Interviewer: What surface does this minibinder cover on its target, an MPN domain-containing protein from Alphaproteobacteria?

The target sequence is MILISPTLLKLITDAAESAYPAECCGLLAGRDANGEVVVTRVAPSRNLSETDVCDSFEVDPEVRFRLMRELGTFDGHTAERIVGHYHSHPDHPGKPSERDIAMAYEPDLVWLITTVGAGCATATAAYLIARESGRFQQIKLRITE

The starting binder is MTAEERRQKAIKFYKSLVKSFKRMIERVKKSDKYSEKEKEEAIKGLRKMIKWYEDKIRELEAQ

In silico complex, binder last:
């Protein structure tokens, strides 16, 4: 299960609407608590994917560097880590696409996918990649405040 | 995709990150926006990042 605040979720859904008809993307930081993932930070990224951004995304490596430095990763701090990333699906289903599946090679990351229909964010779904099968498994996303 | 194919794609992805961080080091060295101390700290962080991902690559290659 993944826990996210309304404030952090709004950052994601606002970014998805603002990028429409292109895909937005970014990184998620958080902590593990009681077998659950708690999202603690949203790091928006420019989508560096090619000129046709309707069905692909690429997070800027500078965002990854800056986030890992802020988390203290290189100094042995383990309270927070990169827990996943997010992107949007403008005008197509919110489940992982064939392209998403082809990009699913980092283990133990959560994927948040926001559906944008006609410029409006309509749903956000959460997925994990099962280590043994390599397949996306939908998991529960809980909004907490 | 098979487990071996995913492993090879992860290795390729991490290698591309290392390459990107090496380019970032060069941009920092040539920048006139930062003091010499700020450059030194940024480059130190980028080198730790490179080491982190080089270690990940070695772990994957050893499987």
């Amino acid at each position: 299960m993944i826990l996210i605040s309304p404030t952090l979720l709004k950052l994601i859904t606002d970014a998805a609407e603002s990028a429409y008809p292109a895909e937005c993307c970014g990184l998620l930081a958080g902590r593990d608590a009681n077998g659950e993932v708690v999202v603690t930070r949203v790091a928006p990224s420019r989508n560096l994917s090619e000129t046709d951004v309707c069905d692909s995304f690429e997070v800027d490596p500078e965002v990854r560097f800056r986030l890992m430095r802020e988390l203290g990763t290189f100094d042995g701090h383990t309270a927070e880590r990169i827990v996943g990333h997010y992107h949007s699906h403008p005008d197509h289903p919110g489940k992982p696409s064939e392209r998403d599946i082809a990009m699913a090679y980092e283990p133990d990351l959560v994927w948040l996918i926001t559906t944008v229909g006609a410029g409006c964010a309509t749903a956000t779904a959460a997925y994990l990649i099962a280590r043994e099968s390599g397949r996306f498994q939908q998991i529960k996303l809980r909004i907490t405040e | 995709m098979t487990a071996e194919e995913r492993r090879q794609k992860a290795i390729k992805f991490y290698k591309s990150l290392v390459k990107s961080f090496k380019r970032m080091i060069e941009r920092v060295k040539k920048s006139d926006k930062y003091s010499e101390k700020e450059k030194e700290e940024a480059i130190k962080g980028l080198r730790k990042m490179i080491k982190w991902y080089e270690d990940k690559i070695r772990e994957l290659e050893a499987q």

Designer: Its two helices cover a hydrophobic patch formed by target P61, F65, M68 and F74, bordered by charged residues, and extend to the loop around Y105. Every structure and outcome here comes from prediction, not measurement.

Interviewer: What does R6→E + Y14→F do in the binder's first helix?

Designer: It is predicted to be very harmful. Originally, binder R6 rests against target G134 and binder Y14 against target E106. The variant cannot be placed reliably, so contacts don't reveal whether the reversed charge or the missing hydroxyl matters more.

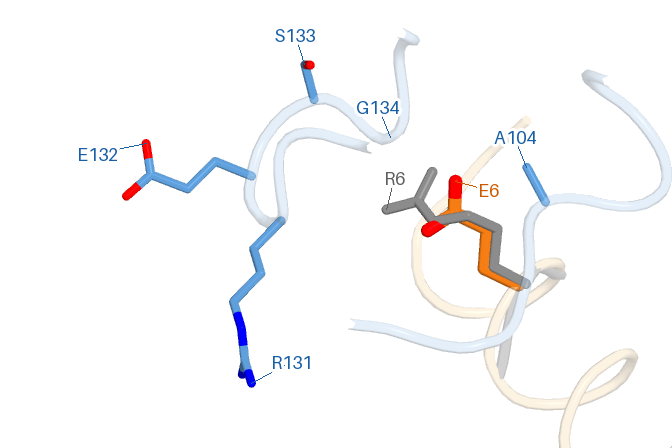
R6→E overlaid on the earlier pose near target S133 and G134, with the old side chain gray, the new one orange and target residues blue. In every panel, a dashed line is a polar contact in that particular model; the text goes by what most predictions agree on, which may be fewer bonds.

Interviewer: And E41→Q + Y53→F, in the second helix?

Designer: Predicted affinity is lower, and the binding position is uncertain. Binder E41 only grazes target R69, whereas binder Y53 hydrogen-bonds to target R64. Phenylalanine lacks the hydroxyl for that bond, a plausible cost, though neither change is isolated.

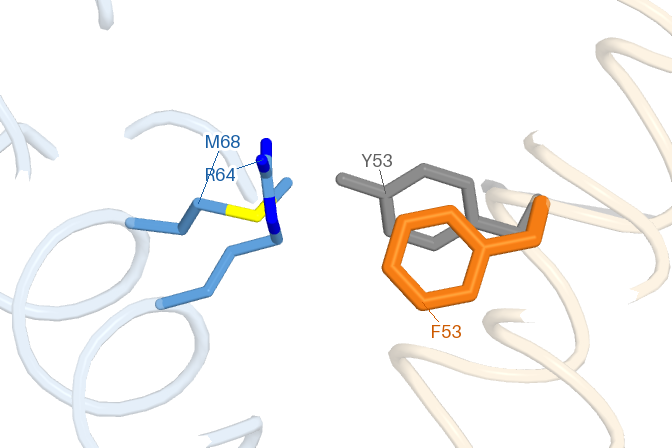
Y53→F beside target R64 and M68.

Interviewer: What about M24→R + K48→F?

Designer: That is expected to hurt. Binder M24 lies against target E62 and F65, while binder K48 touches target F74 and pairs with D75. No dependable pose emerges, but the changes put charge beside a hydrophobic ring and remove a salt-bridge partner.

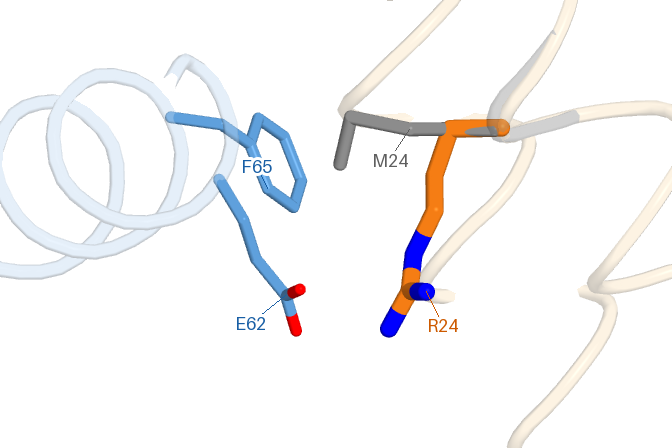
M24→R overlaid on the earlier pose near target E62 and F65.

Interviewer: How does A10→L + G45→A fare?

Designer: It is predicted to bind much more tightly and becomes the current lead. Binder A10 touches only target Y105; leucine also reaches E106 and P107. Binder G45 skims target F65 and F74, whereas alanine settles against F65 and R69. Either may fill spare room, apparently outweighing some packing lost elsewhere.

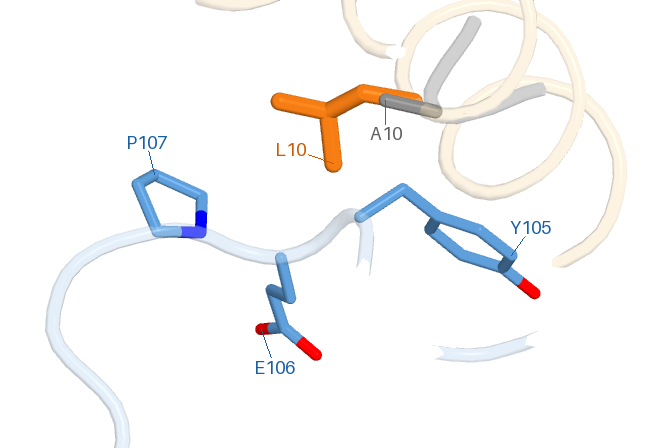
A10→L beside target Y105, E106 and P107.

Interviewer: From that lead, what does F21→M do?

Designer: Predicted affinity is far lower. Binder F21 sits against target P61, and the methionine design has no reliable placement. The rigid ring probably fits proline in a way that a flexible chain cannot.

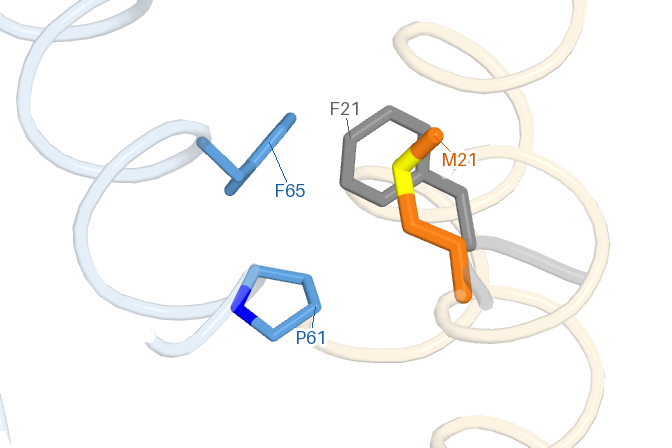
F21→M beside target P61 and F65.

Interviewer: And R6→E + A45→V?

Designer: It is predicted to bind much worse, with no trustworthy pose. In the lead, binder R6 touches target Y105, and binder A45 meets target F65 and R69. Branched valine might crowd that spot, though the charge reversal could equally be responsible.

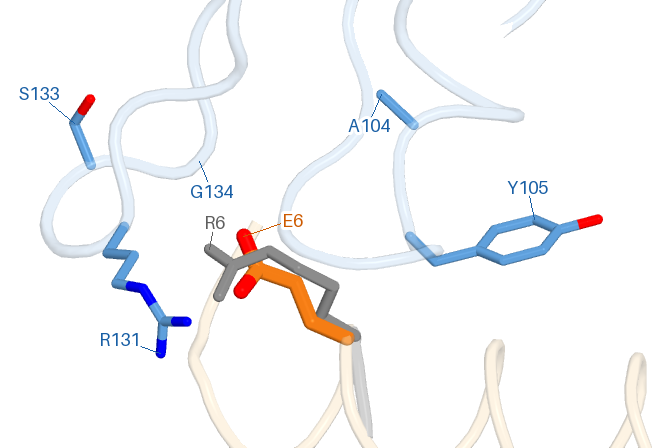
R6→E overlaid on the earlier pose near target Y105 and R131.

Interviewer: What happens with L17→M + K48→R?

Designer: The pair is expected to hurt greatly. Binder position 17 keeps target P61 but loses R64. Binder R48 hydrogen-bonds to the backbone of target F74 but lacks lysine's salt bridge to D75, and binder Y53 loses its bond to target R64. Similar chemistry seemingly doesn't guarantee similar fit.

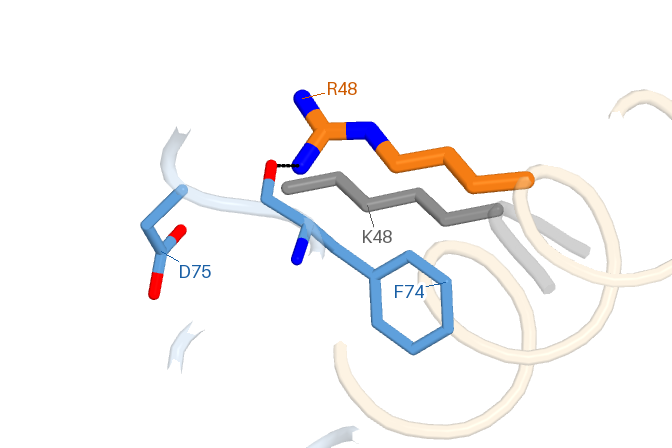
K48→R beside target F74 and D75.

Interviewer: What about A42→E?

Designer: It is predicted to be helpful and joins the current lead. Binder A42 hardly reaches target F65 and R69, while glutamate forms a salt bridge with R69. That charge pairing at the patch's edge likely explains the gain.

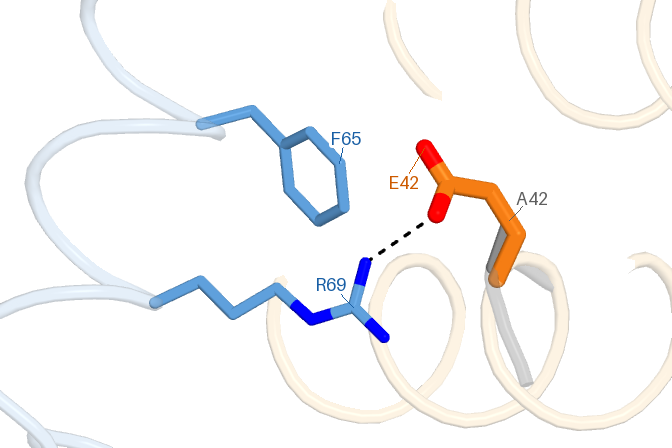
A42→E beside target F65 and R69.

Interviewer: How does L10→G + F13→Y compare?

Designer: It is predicted to bind more weakly. Glycine gives up leucine's packing along the target loop, just brushing Y105, and may also loosen the helix. Binder Y13 hydrogen-bonds to target R64, where phenylalanine only packs, and binder Y14 bonds to target E106, but these apparently don't compensate.

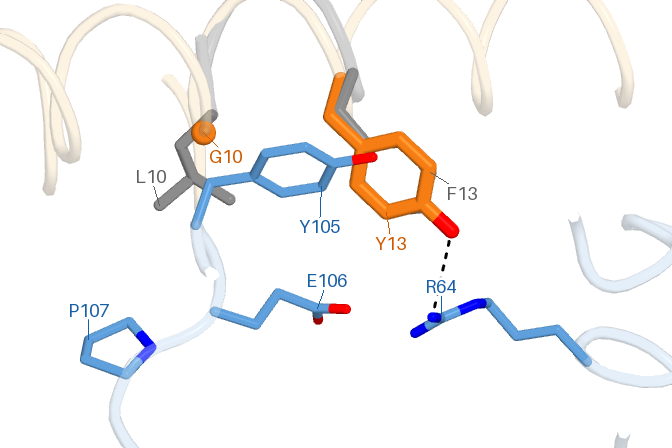
L10→G + F13→Y beside target R64, Y105, E106 and P107.

Interviewer: And M1→F, at the binder's tip?

Designer: That is predicted to be harmful. Methionine lightly touches target I101, A102, A104 and S133, while phenylalanine rests on A102. These contacts don't explain the decline.

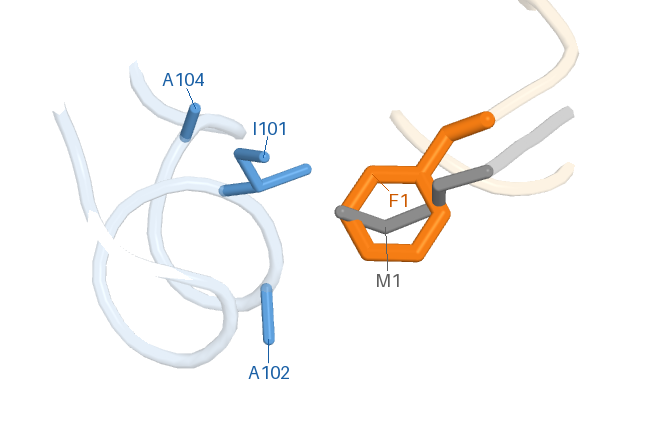
M1→F beside target I101, A102 and A104.

Interviewer: What does R6→V + L10→Y do?

Designer: Predicted affinity is lower. Binder position 6 trades target Y105 for S133, while binder Y10 touches the same loop residues as leucine. The lost Y105 contact or the bulkier ring could account for it.

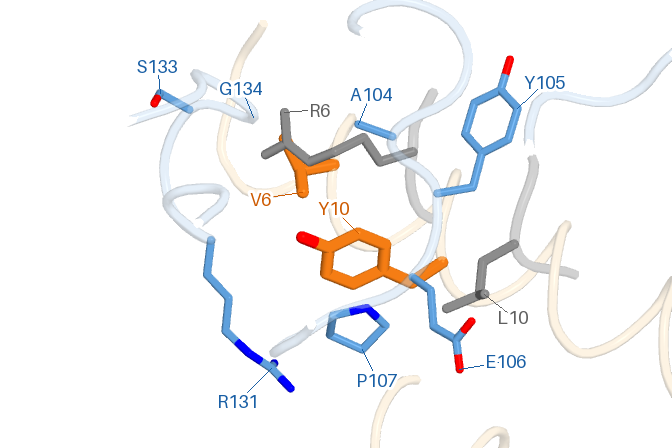
R6→V + L10→Y beside target Y105, E106, P107 and S133.

Interviewer: And F21→M + M49→L?

Designer: It is predicted to bind worse. Binder position 21 loses target P61 and finds no lasting partner. Binder L49 keeps methionine's contacts with target F65, M68 and F74 but loses R64. Given its effect alone, F21→M is the likelier cause.

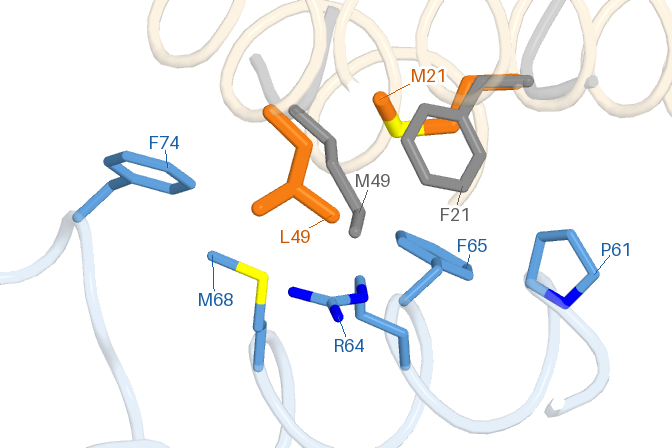
F21→M + M49→L beside target P61, R64, F65, M68 and F74.

Interviewer: What about M49→A + W52→L?

Designer: The pair is expected to help, and both changes enter the current lead. Binder A49 keeps target F65 and F74 while giving up R64 and M68; binder L52 keeps target M68 but not T73 or F74. Elsewhere, binder K9 gains a hydrogen bond to the backbone of target A102, and binder R27 a salt bridge with target E62. Less bulk may let the helices settle differently, though neither change earns separate credit.

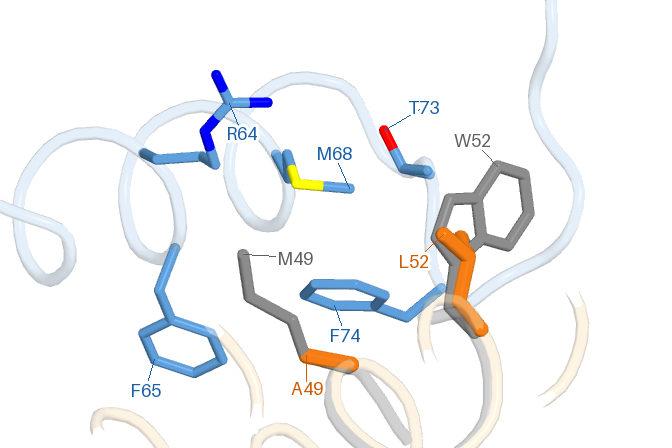
M49→A + W52→L beside target R64, F65, M68, T73 and F74.

Interviewer: How does F13→Y + E41→D fare?

Designer: It is predicted to be harmless but no improvement, so the lead stays. Binder Y13 keeps target Y105 and swaps packing for a hydrogen bond with R64. Binder position 41 goes from grazing target R69 to a backbone hydrogen bond with it, and binder E42 pairs with target R66. Losing binder K9's bond to target A102 may offset these additions.

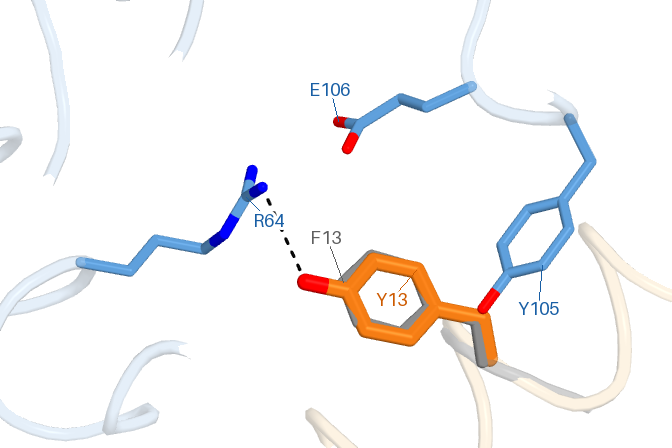
F13→Y beside target R64, Y105 and E106.

Interviewer: And L46→F?

Designer: Predicted affinity is about the same, so leucine stays. Either side chain lies against target F65, while binder M24 shifts from target F65 to P61. Both hydrophobic shapes seem to serve.

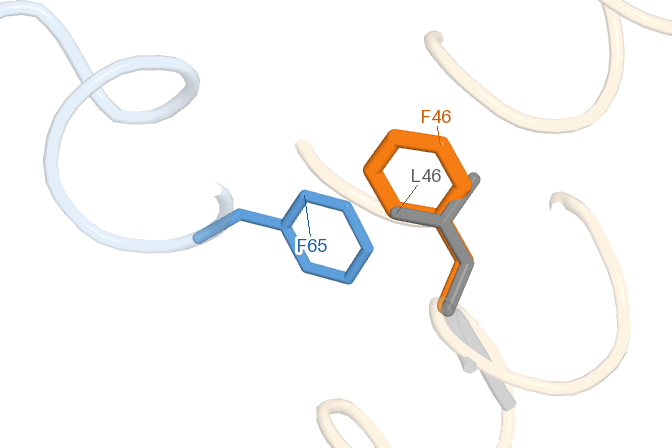
L46→F beside target F65.

Interviewer: What happens with R6→P + M24→L?

Designer: That design is predicted to bind more weakly. Binder position 6 loses target Y105, and binder position 24 keeps target E62 but loses F65. Proline may distort the helix's start, which would fit binder M1 and K9 losing their interactions with target A102.

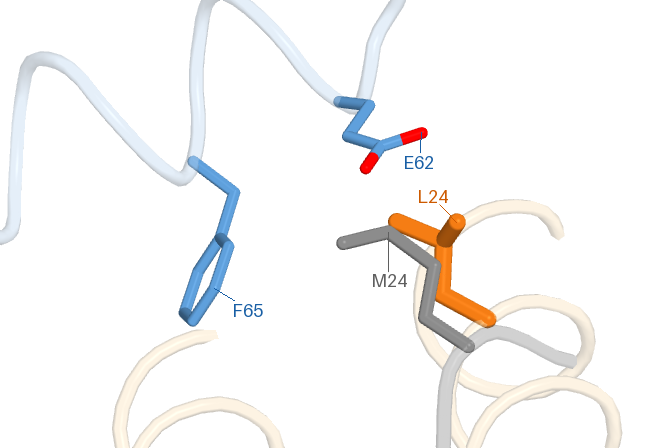
M24→L beside target E62 and F65.

Interviewer: And K9→I + L17→R?

Designer: It is predicted to be very harmful. Binder I9 keeps target Y105 but lacks lysine's bond to A102. Binder R17 pairs with target E106, yet brings positive charge close to R64, where leucine is neutral. Binder L10 also loses target Y105, and binder F13 loses target R64. Repulsion and disturbed packing may both contribute.

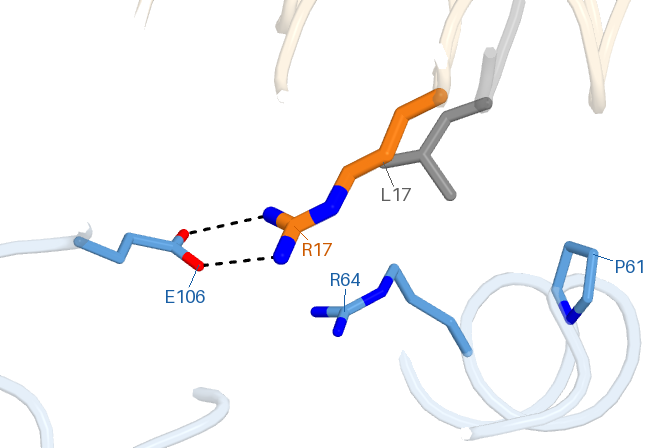
L17→R beside target P61, R64 and E106.

Interviewer: Which design comes out best overall?

Designer: The one carrying A10→L + A42→E + G45→A + M49→A + W52→L. It is predicted to bind much more tightly than the start, with a confidently modelled interface.

Its sequence is MTAEERRQKLIKFYKSLVKSFKRMIERVKKSDKYSEKEKEEEIKALRKAIKLYEDKIRELEAQ

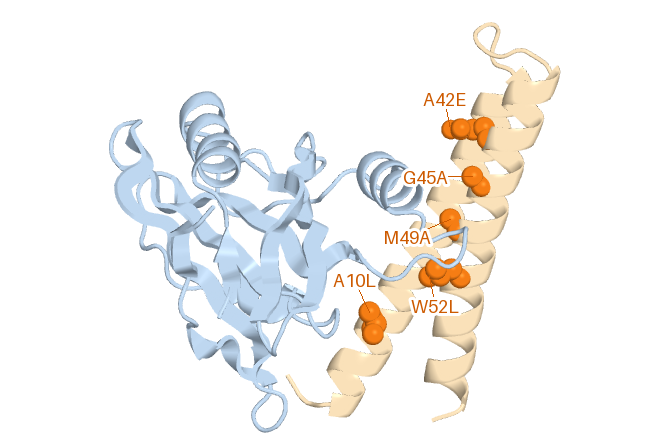
The final complex, with the target pale blue, the binder pale orange and side chains that differ from the start as orange spheres.

Interviewer: What does this target want from a binder?

Designer: On the first helix, the predictions favor leucine at 10 against the target's Y105 loop, an aromatic ring at 13, leucine at 17 beside target R64, phenylalanine at 21 against target P61 and F65, and methionine at 24. On the second, they favor modest bulk over the hydrophobic patch: alanines at 45 and 49, leucine at 52, and leucine or phenylalanine at 46.

Around that core, they favor complementary charges, with binder R27, E42 and K48 meeting target E62, R69 and D75 respectively. Binder K9 and Y53 supply hydrogen bonds to target A102 and R64, and binder R6 rests on target Y105.

They disfavor methionine at 21 and phenylalanine at 1. Less certainly, because these changes come in pairs, they argue against replacing binder R6 or K48, putting glycine at 10, or placing positive charge at 17 next to target R64.